Minibinder design against bacteriophage Gp15 protein

Target, bacteriophage Gp15 protein: MEYGLPTKMEIGGAVYDIRTDFRVALDIHAALNDMDLEPDVRAYEVLHIFYPEADAIPEEYQQEAVDKCLEFLQGGRMQPASGQKEPRLVDWEQDYPLIVGPVNRVMGQEVRALEYLHWWTFLNAYYEIGDCFFAQIVSLRDKLSKEKQLDKTDREFYRKNRTLVDIKQAVSHEEQETLNAWLHPMKGGTDDAEC

Starting binder: SNDEELKTPEGQAKIRRTLKMLLKKFLELEEEWAKTSDPERRREIREIVLRIKAIVEEFKKYATGVNIYLVPYILKKLNKALKKMQ

Backbone model:
Amino acid sequence: MEYGLPTKMEIGGAVYDIRTDFRVALDIHAALNDMDLEPDVRAYEVLHIFYPEADAIPEEYQQEAVDKCLEFLQGGRMQPASGQKEPRLVDWEQDYPLIVGPVNRVMGQEVRALEYLHWWTFLNAYYEIGDCFFAQIVSLRDKLSKEKQLDKTDREFYRKNRTLVDIKQAVSHEEQETLNAWLHPMKGGTDDAEC
Amino acid sequence: SNDEELKTPEGQAKIRRTLKMLLKKFLELEEEWAKTSDPERRREIREIVLRIKAIVEEFKKYATGVNIYLVPYILKKLNKALKKMQ
């Protein structure tokens, strides 16, 4: 197990540089969630955003490279293969203006002024933000996704903040499953028939 | 002035929408080029694809964030198609 912050990635036995600044990770999330683009275009963007040397990664290892990028985005945690039961409560692109303030509080500084901040450092601070206005947004989204009974205070909050609570660009379940299938082939092994 | 407007978040969103529309238009033209046998139409399609390339190359100068990588993807596709369309 590595105890440090990753700055390189092993793909197919070769080591590649990776871009680890939190702003890069936000751009990768934006590319993944762009519903107007086909999965191959999104995969191309993700690879080139994350790996400066993306063009040097052999085609047979590009799936591994995307998988490791997704693992990096999650702080090194593997998502369950059947994670489709979890509602989407956070959209990094939409929510960023509400997230950065609480993160600054945890970090004790303005992170946007830093020349560099590793994504995992940003993400760990994000997990520690606690109670704040953004946490109320997420809490309300969770209630809406699970049950429709809001008390009077929650209904007033939703009415006043509807544009912040409603996620403007939700990725559909079909699109999410297509992206997962592209990233994790069902039958295993390489697809030599297409080569 | 216009250059500075394009570098704002709103300008980048406009660039991205335009790039996506151009990519879609190009893919439709590439499909039409493959299906038609009319030499005049094939020449017209090639001229339109060259104009799309010029527009995408102009946006390359202003692209930031995610747009930095969409531009080379589109240019790679355009160049490959233009070699076939000679």

All structures and binding outcomes here were computed, and none was tested by experiment.

1. With K to I at position 20, L to V at position 23 and Y to L at position 69 in the binder, predicted binding fell far below that of the starting design, the initial reference. On helix 2, binder K20 had formed salt bridges with target D34 and D36, and L23 had grazed target V41. On helix 4, binder Y69 had hydrogen-bonded to target R19 and rested against target H48 and I49. The candidate could not be placed reliably. Removing a positive charge beside acidic residues was a plausible cost, but no swap was isolated.

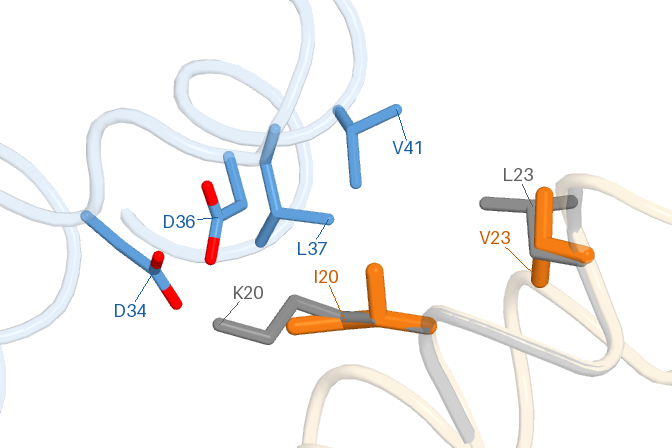
Binder swaps K to I at 20 and L to V at 23, overlaid on the reference pose near target D34, D36, L37 and V41, with old side chains gray, new ones orange and target residues blue. Here and below, any dashes link polar atoms that lie close in one sampled model; some don't hold up in repeat predictions, and the text doesn't count them.

2. The candidate with L to E at position 23, Y to N at position 69 and L to F at position 70 looked like a far worse binder than the reference in the predictions. Binder L70 had lain against target E45. The swaps enlarged that side chain, removed the neighboring ring and put a charge near hydrophobic target V41. No dependable complex emerged to show which mattered.

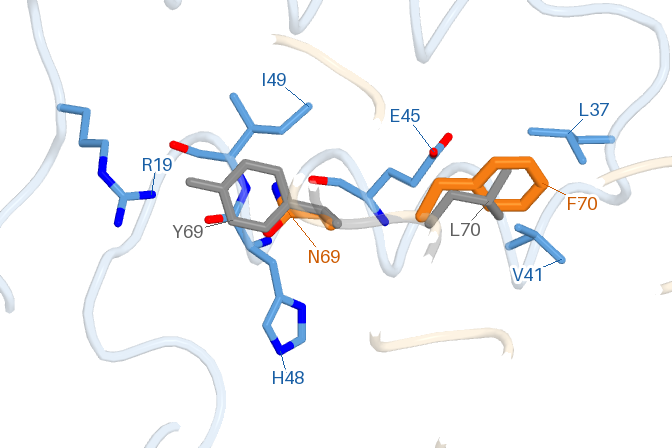
Binder swaps Y to N at 69 and L to F at 70, overlaid on the reference pose near target R19, L37, E45 and H48.

3. For Y to F at position 73, binding was expected to be weaker than the reference's. Binder Y73, on helix 4, had hydrogen-bonded to target D40 while touching target V41 and Y44. Phenylalanine lacked the hydroxyl, and the binding mode became uncertain. A large ring may have fitted poorly here without that polar anchor. The starting design remained the reference.

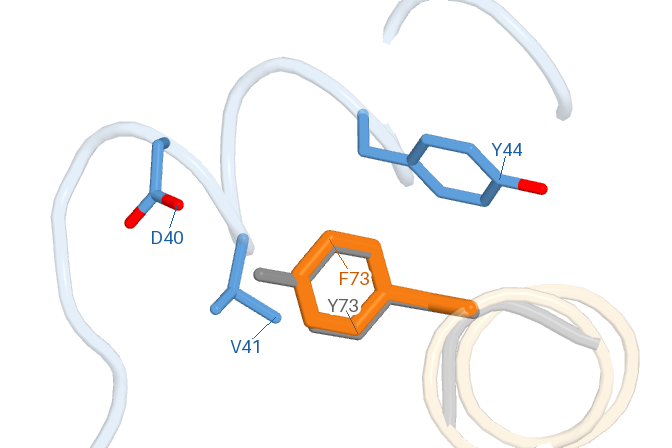
Binder swap Y to F at 73, overlaid on the reference pose beside target D40, V41 and Y44.

4. Compared with the reference, the binder carrying Y to V at position 73 showed a gain in predicted affinity. Valine gave up the hydrogen bond to target D40, kept contact with target V41 and Y44, and reached target H48. The binder shifted, settling its L23 against target V41 and its Y69 against target R19, while its K77 formed a salt bridge with target D40. The compact side chain may have allowed a seating that phenylalanine did not. This candidate became the reference.

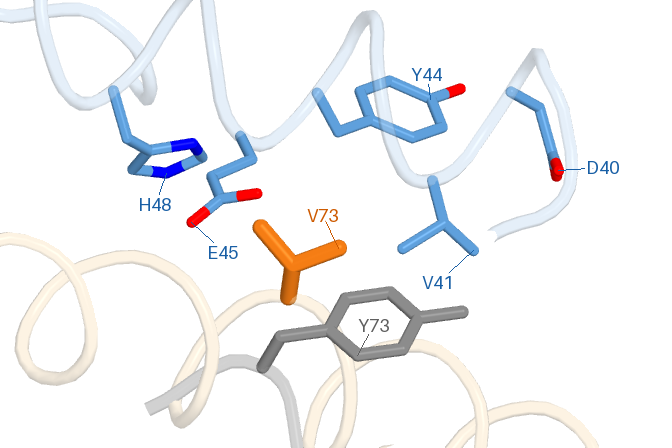
Binder swap Y to V at 73, with target D40, V41, Y44, E45 and H48.

5. Evaluated Y to W at position 69. This candidate was predicted to bind more weakly than the reference. Tryptophan met target R19, H48 and I49, as tyrosine had, but the pose moved: binder L70 gained target L37, and binder V73 lost target H48. The bulkier ring may have forced the move, though these contacts did not clearly explain the decline. The swap was dropped.

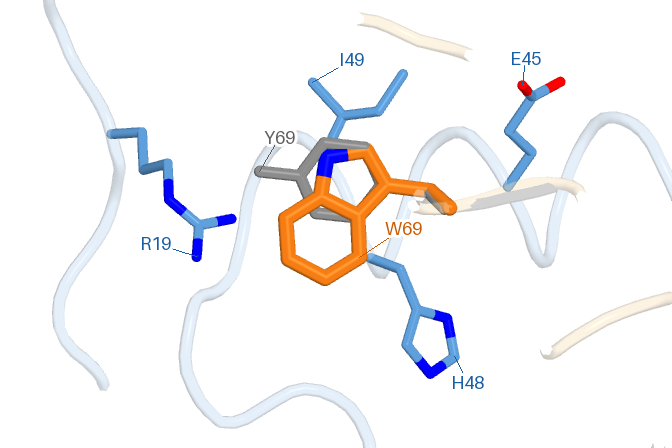
Binder swap Y to W at 69 near target R19, E45, H48 and I49, with the old binder overlaid on the new pose.

6. Against the target, the candidate with L to R at position 27, Y to N at position 69 and V to S at position 73 was predicted to perform far worse than the reference. Binder R27, on helix 2, formed a salt bridge with target E38, which leucine had only brushed. In the altered pose, binder N69 touched target E45 and H48 but lost R19 and I49, and binder S73 kept only target Y44. Binder L23 also left target V41. The small polar side chains probably sacrificed more hydrophobic packing than the new contacts repaid.

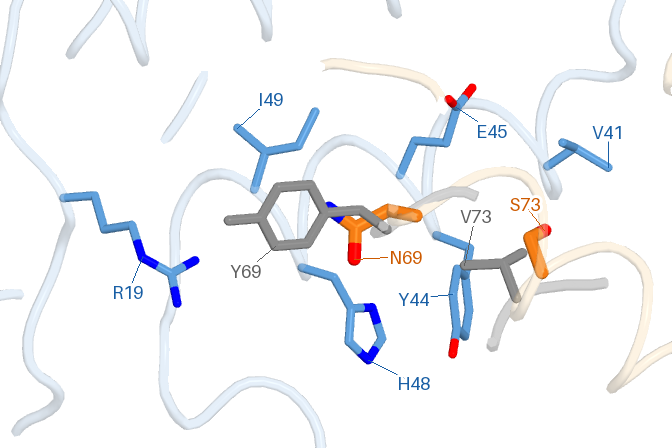
Binder swaps Y to N at 69 and V to S at 73, with target R19, V41, Y44, H48 and I49.

7. With L to M at position 70, K to T at position 83 and K to I at position 84, modeled binding dropped steeply. Binder L70 had contacted target E45, whereas neither lysine, farther along helix 4, had touched the target consistently. No trustworthy pose resulted. Either the more flexible methionine or the loss of positive charge could have contributed.

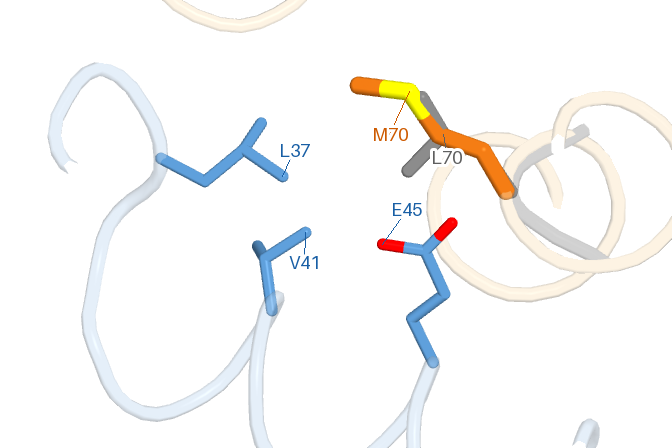
Binder swap L to M at 70, overlaid on the reference pose near target L37, V41 and E45.

8. The candidate with R to H at position 16 looked, by computation, like a much poorer binder than the reference. Binder R16, on helix 2, had formed salt bridges with target D34 and E45, and without it the binder had no well-defined placement. Histidine, shorter and mostly uncharged at neutral pH, probably could not bridge those carboxylates.

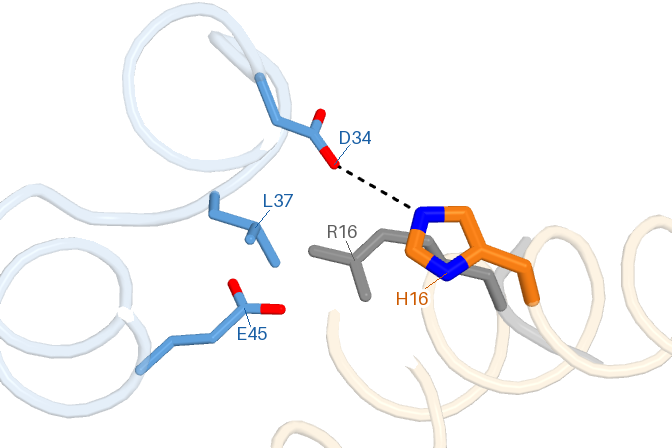
Binder swap R to H at 16, with target D34, L37 and E45.

9. For L to Q at position 70, binding was expected to be far weaker than the reference's. Leucine had pressed against target E45, and glutamine left the complex unresolved. Although that target residue is charged, the result suggested that this site needed a nonpolar side chain, perhaps because an amide is costly to bury.

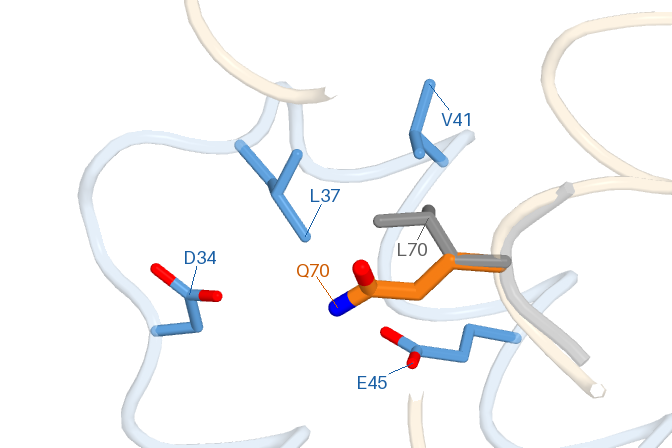
Binder swap L to Q at 70, overlaid on the reference pose near target D34, L37, V41 and E45.

10. Relative to the reference, the binder carrying R to E at position 16, K to E at position 77 and K to F at position 83 showed a large loss of predicted affinity. Binder R16 had paired with target D34 and E45, and binder K77 with target D40, while K83 had no regular partner. No convincing pose remained. Repulsion from the reversed charges was a likely cause, though the swaps were not separated. Candidate 4 stayed the reference.

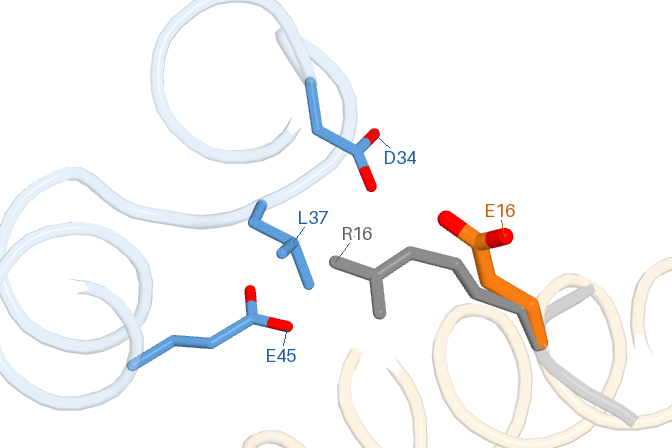
Binder swap R to E at 16, overlaid on the reference pose near target D34, L37 and E45.

11. Evaluated Y to W at position 69, P to Q at position 72 and K to L at position 76. This candidate was predicted to bind more strongly than the reference. Binder P72 and K76, on helix 4, had made no lasting contact, but both replacements leaned on target Y44, and Q72 also hydrogen-bonded to it. Binder W69 kept target H48 and traded target R19 and I49 for E45. As the pose shifted, binder V66 gained target I49, L70 gained target L37, and V73 lost target H48. Since tryptophan alone had hurt, the benefit probably depended on one or both of the other swaps. All three were carried into the new reference.

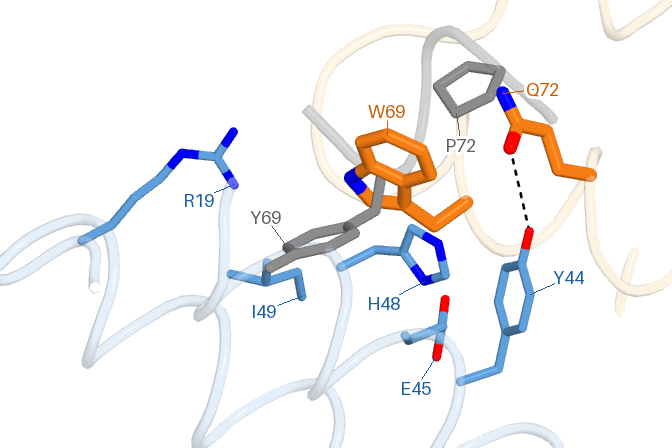
Binder swaps Y to W at 69 and P to Q at 72, with target R19, Y44, E45, H48 and I49.

12. Against the target, the candidate with L to N at position 70 performed far worse than the reference in the modeling. Leucine had nestled against target L37 and E45, whereas asparagine gave no reliable arrangement. As with glutamine, a polar amide seemed a poor substitute for hydrophobic packing.

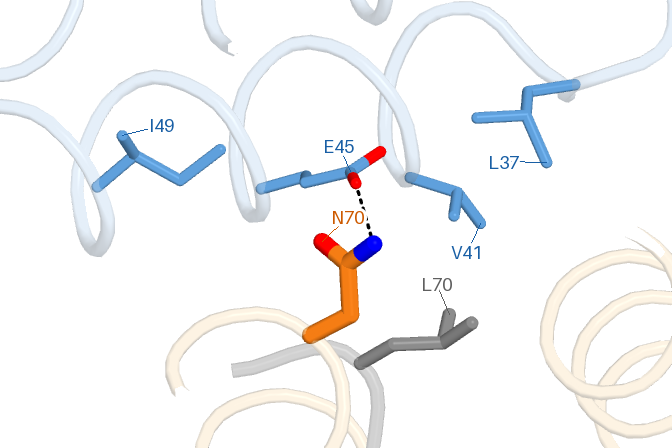
Binder swap L to N at 70, with target L37, V41, E45 and I49.

13. With I to H at position 52, L to Y at position 70 and L to Y at position 76, predicted binding fell sharply. Binder I52, on helix 3, had lacked a steady target partner. Binder L70 had met target L37 and E45, and binder L76 had met target Y44. The new placement was uncertain. Tyrosine may have crowded either site, or histidine may have disturbed the binder's own packing. Candidate 11 remained the reference.

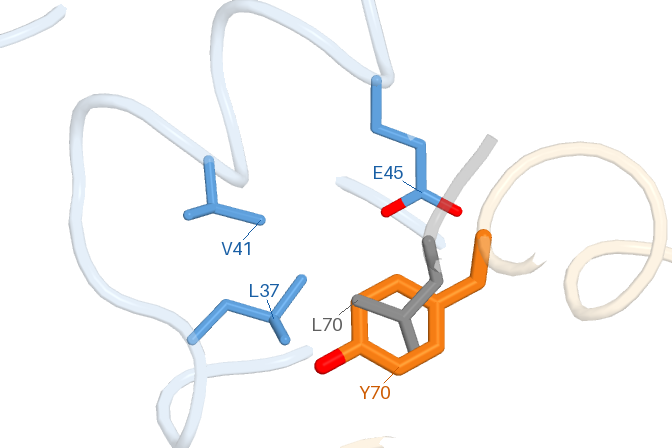
Binder swap L to Y at 70, with target L37, V41 and E45.

14. The candidate with R to S at position 17, L to R at position 22 and V to Y at position 73 looked like a better binder than the reference in the predictions. On helix 2, binder R17 had skimmed target E175, whereas S17 sat against target V171. Binder L22 had touched target L183, whereas R22 hydrogen-bonded to the backbone of target C195. Restored binder Y73 regained its hydrogen bond to target D40 and contact with V41, while binder K77 lost its salt bridge. The shifted pose also brought binder K14, I48 and F59 against target L179, E194 and L183, respectively. Broader engagement of the target's C-terminal region may have explained the gain, but no single swap could be credited. This became the reference.

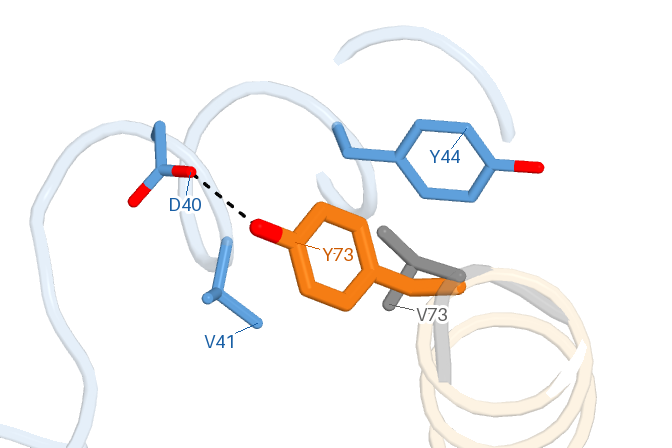
Binder swap V to Y at 73 near target D40, V41 and Y44, with the old binder overlaid on the new pose.

15. For R to Q at position 16, R to A at position 51 and W to F at position 69, binding was expected to be much weaker than the reference's. Binder R16 had bridged target D34 and E45, binder R51 on helix 3 had touched target C195, and binder W69 had covered target E45 and H48. No credible pose was found. Losing the charge at 16 was a reasonable suspect, given candidate 8, although the other swaps also removed packing surface.

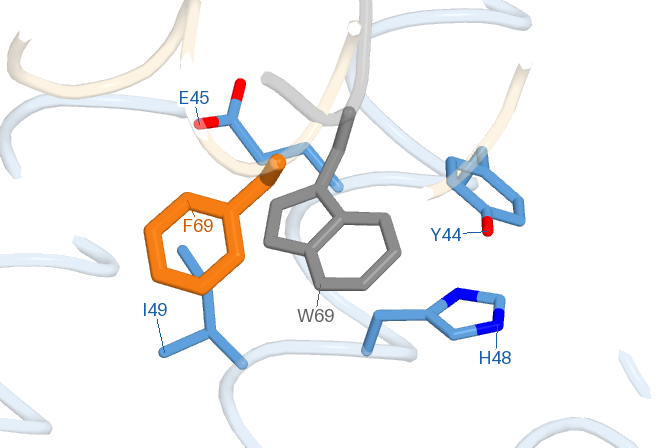
Binder swap W to F at 69, with target Y44, E45, H48 and I49.

Candidate 14 was the best overall and was predicted to bind far better than the start, with a confidently modeled interface. It differed from the start by S17, R22, W69, Q72 and L76.

Final binder: SNDEELKTPEGQAKIRSTLKMRLKKFLELEEEWAKTSDPERRREIREIVLRIKAIVEEFKKYATGVNIWLVQYILLKLNKALKKMQ

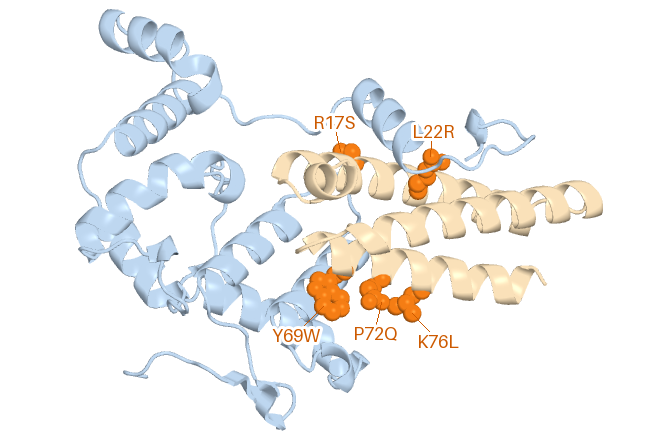
The final complex, with the target pale blue, the binder pale orange and side chains that differ from the start as orange spheres.

The predictions favored positive charge on binder helix 2 facing the target's acidic patch: arginine at 16 for target D34 and E45 and, less certainly, lysine at 20 for target D34 and D36. On helix 4 they favored leucine at 70, a large aromatic at 69 near target H48, and Q72 with L76 around target Y44. Tryptophan at 69 succeeded only alongside that pair. Binder position 73 accepted valine or tyrosine depending on context, and added contact with the target's C-terminal region accompanied a further predicted gain. The predictions argued against neutralizing or reversing binder R16, placing phenylalanine at 73, putting small polar residues at both 69 and 73, and replacing L70, most clearly with a polar amide.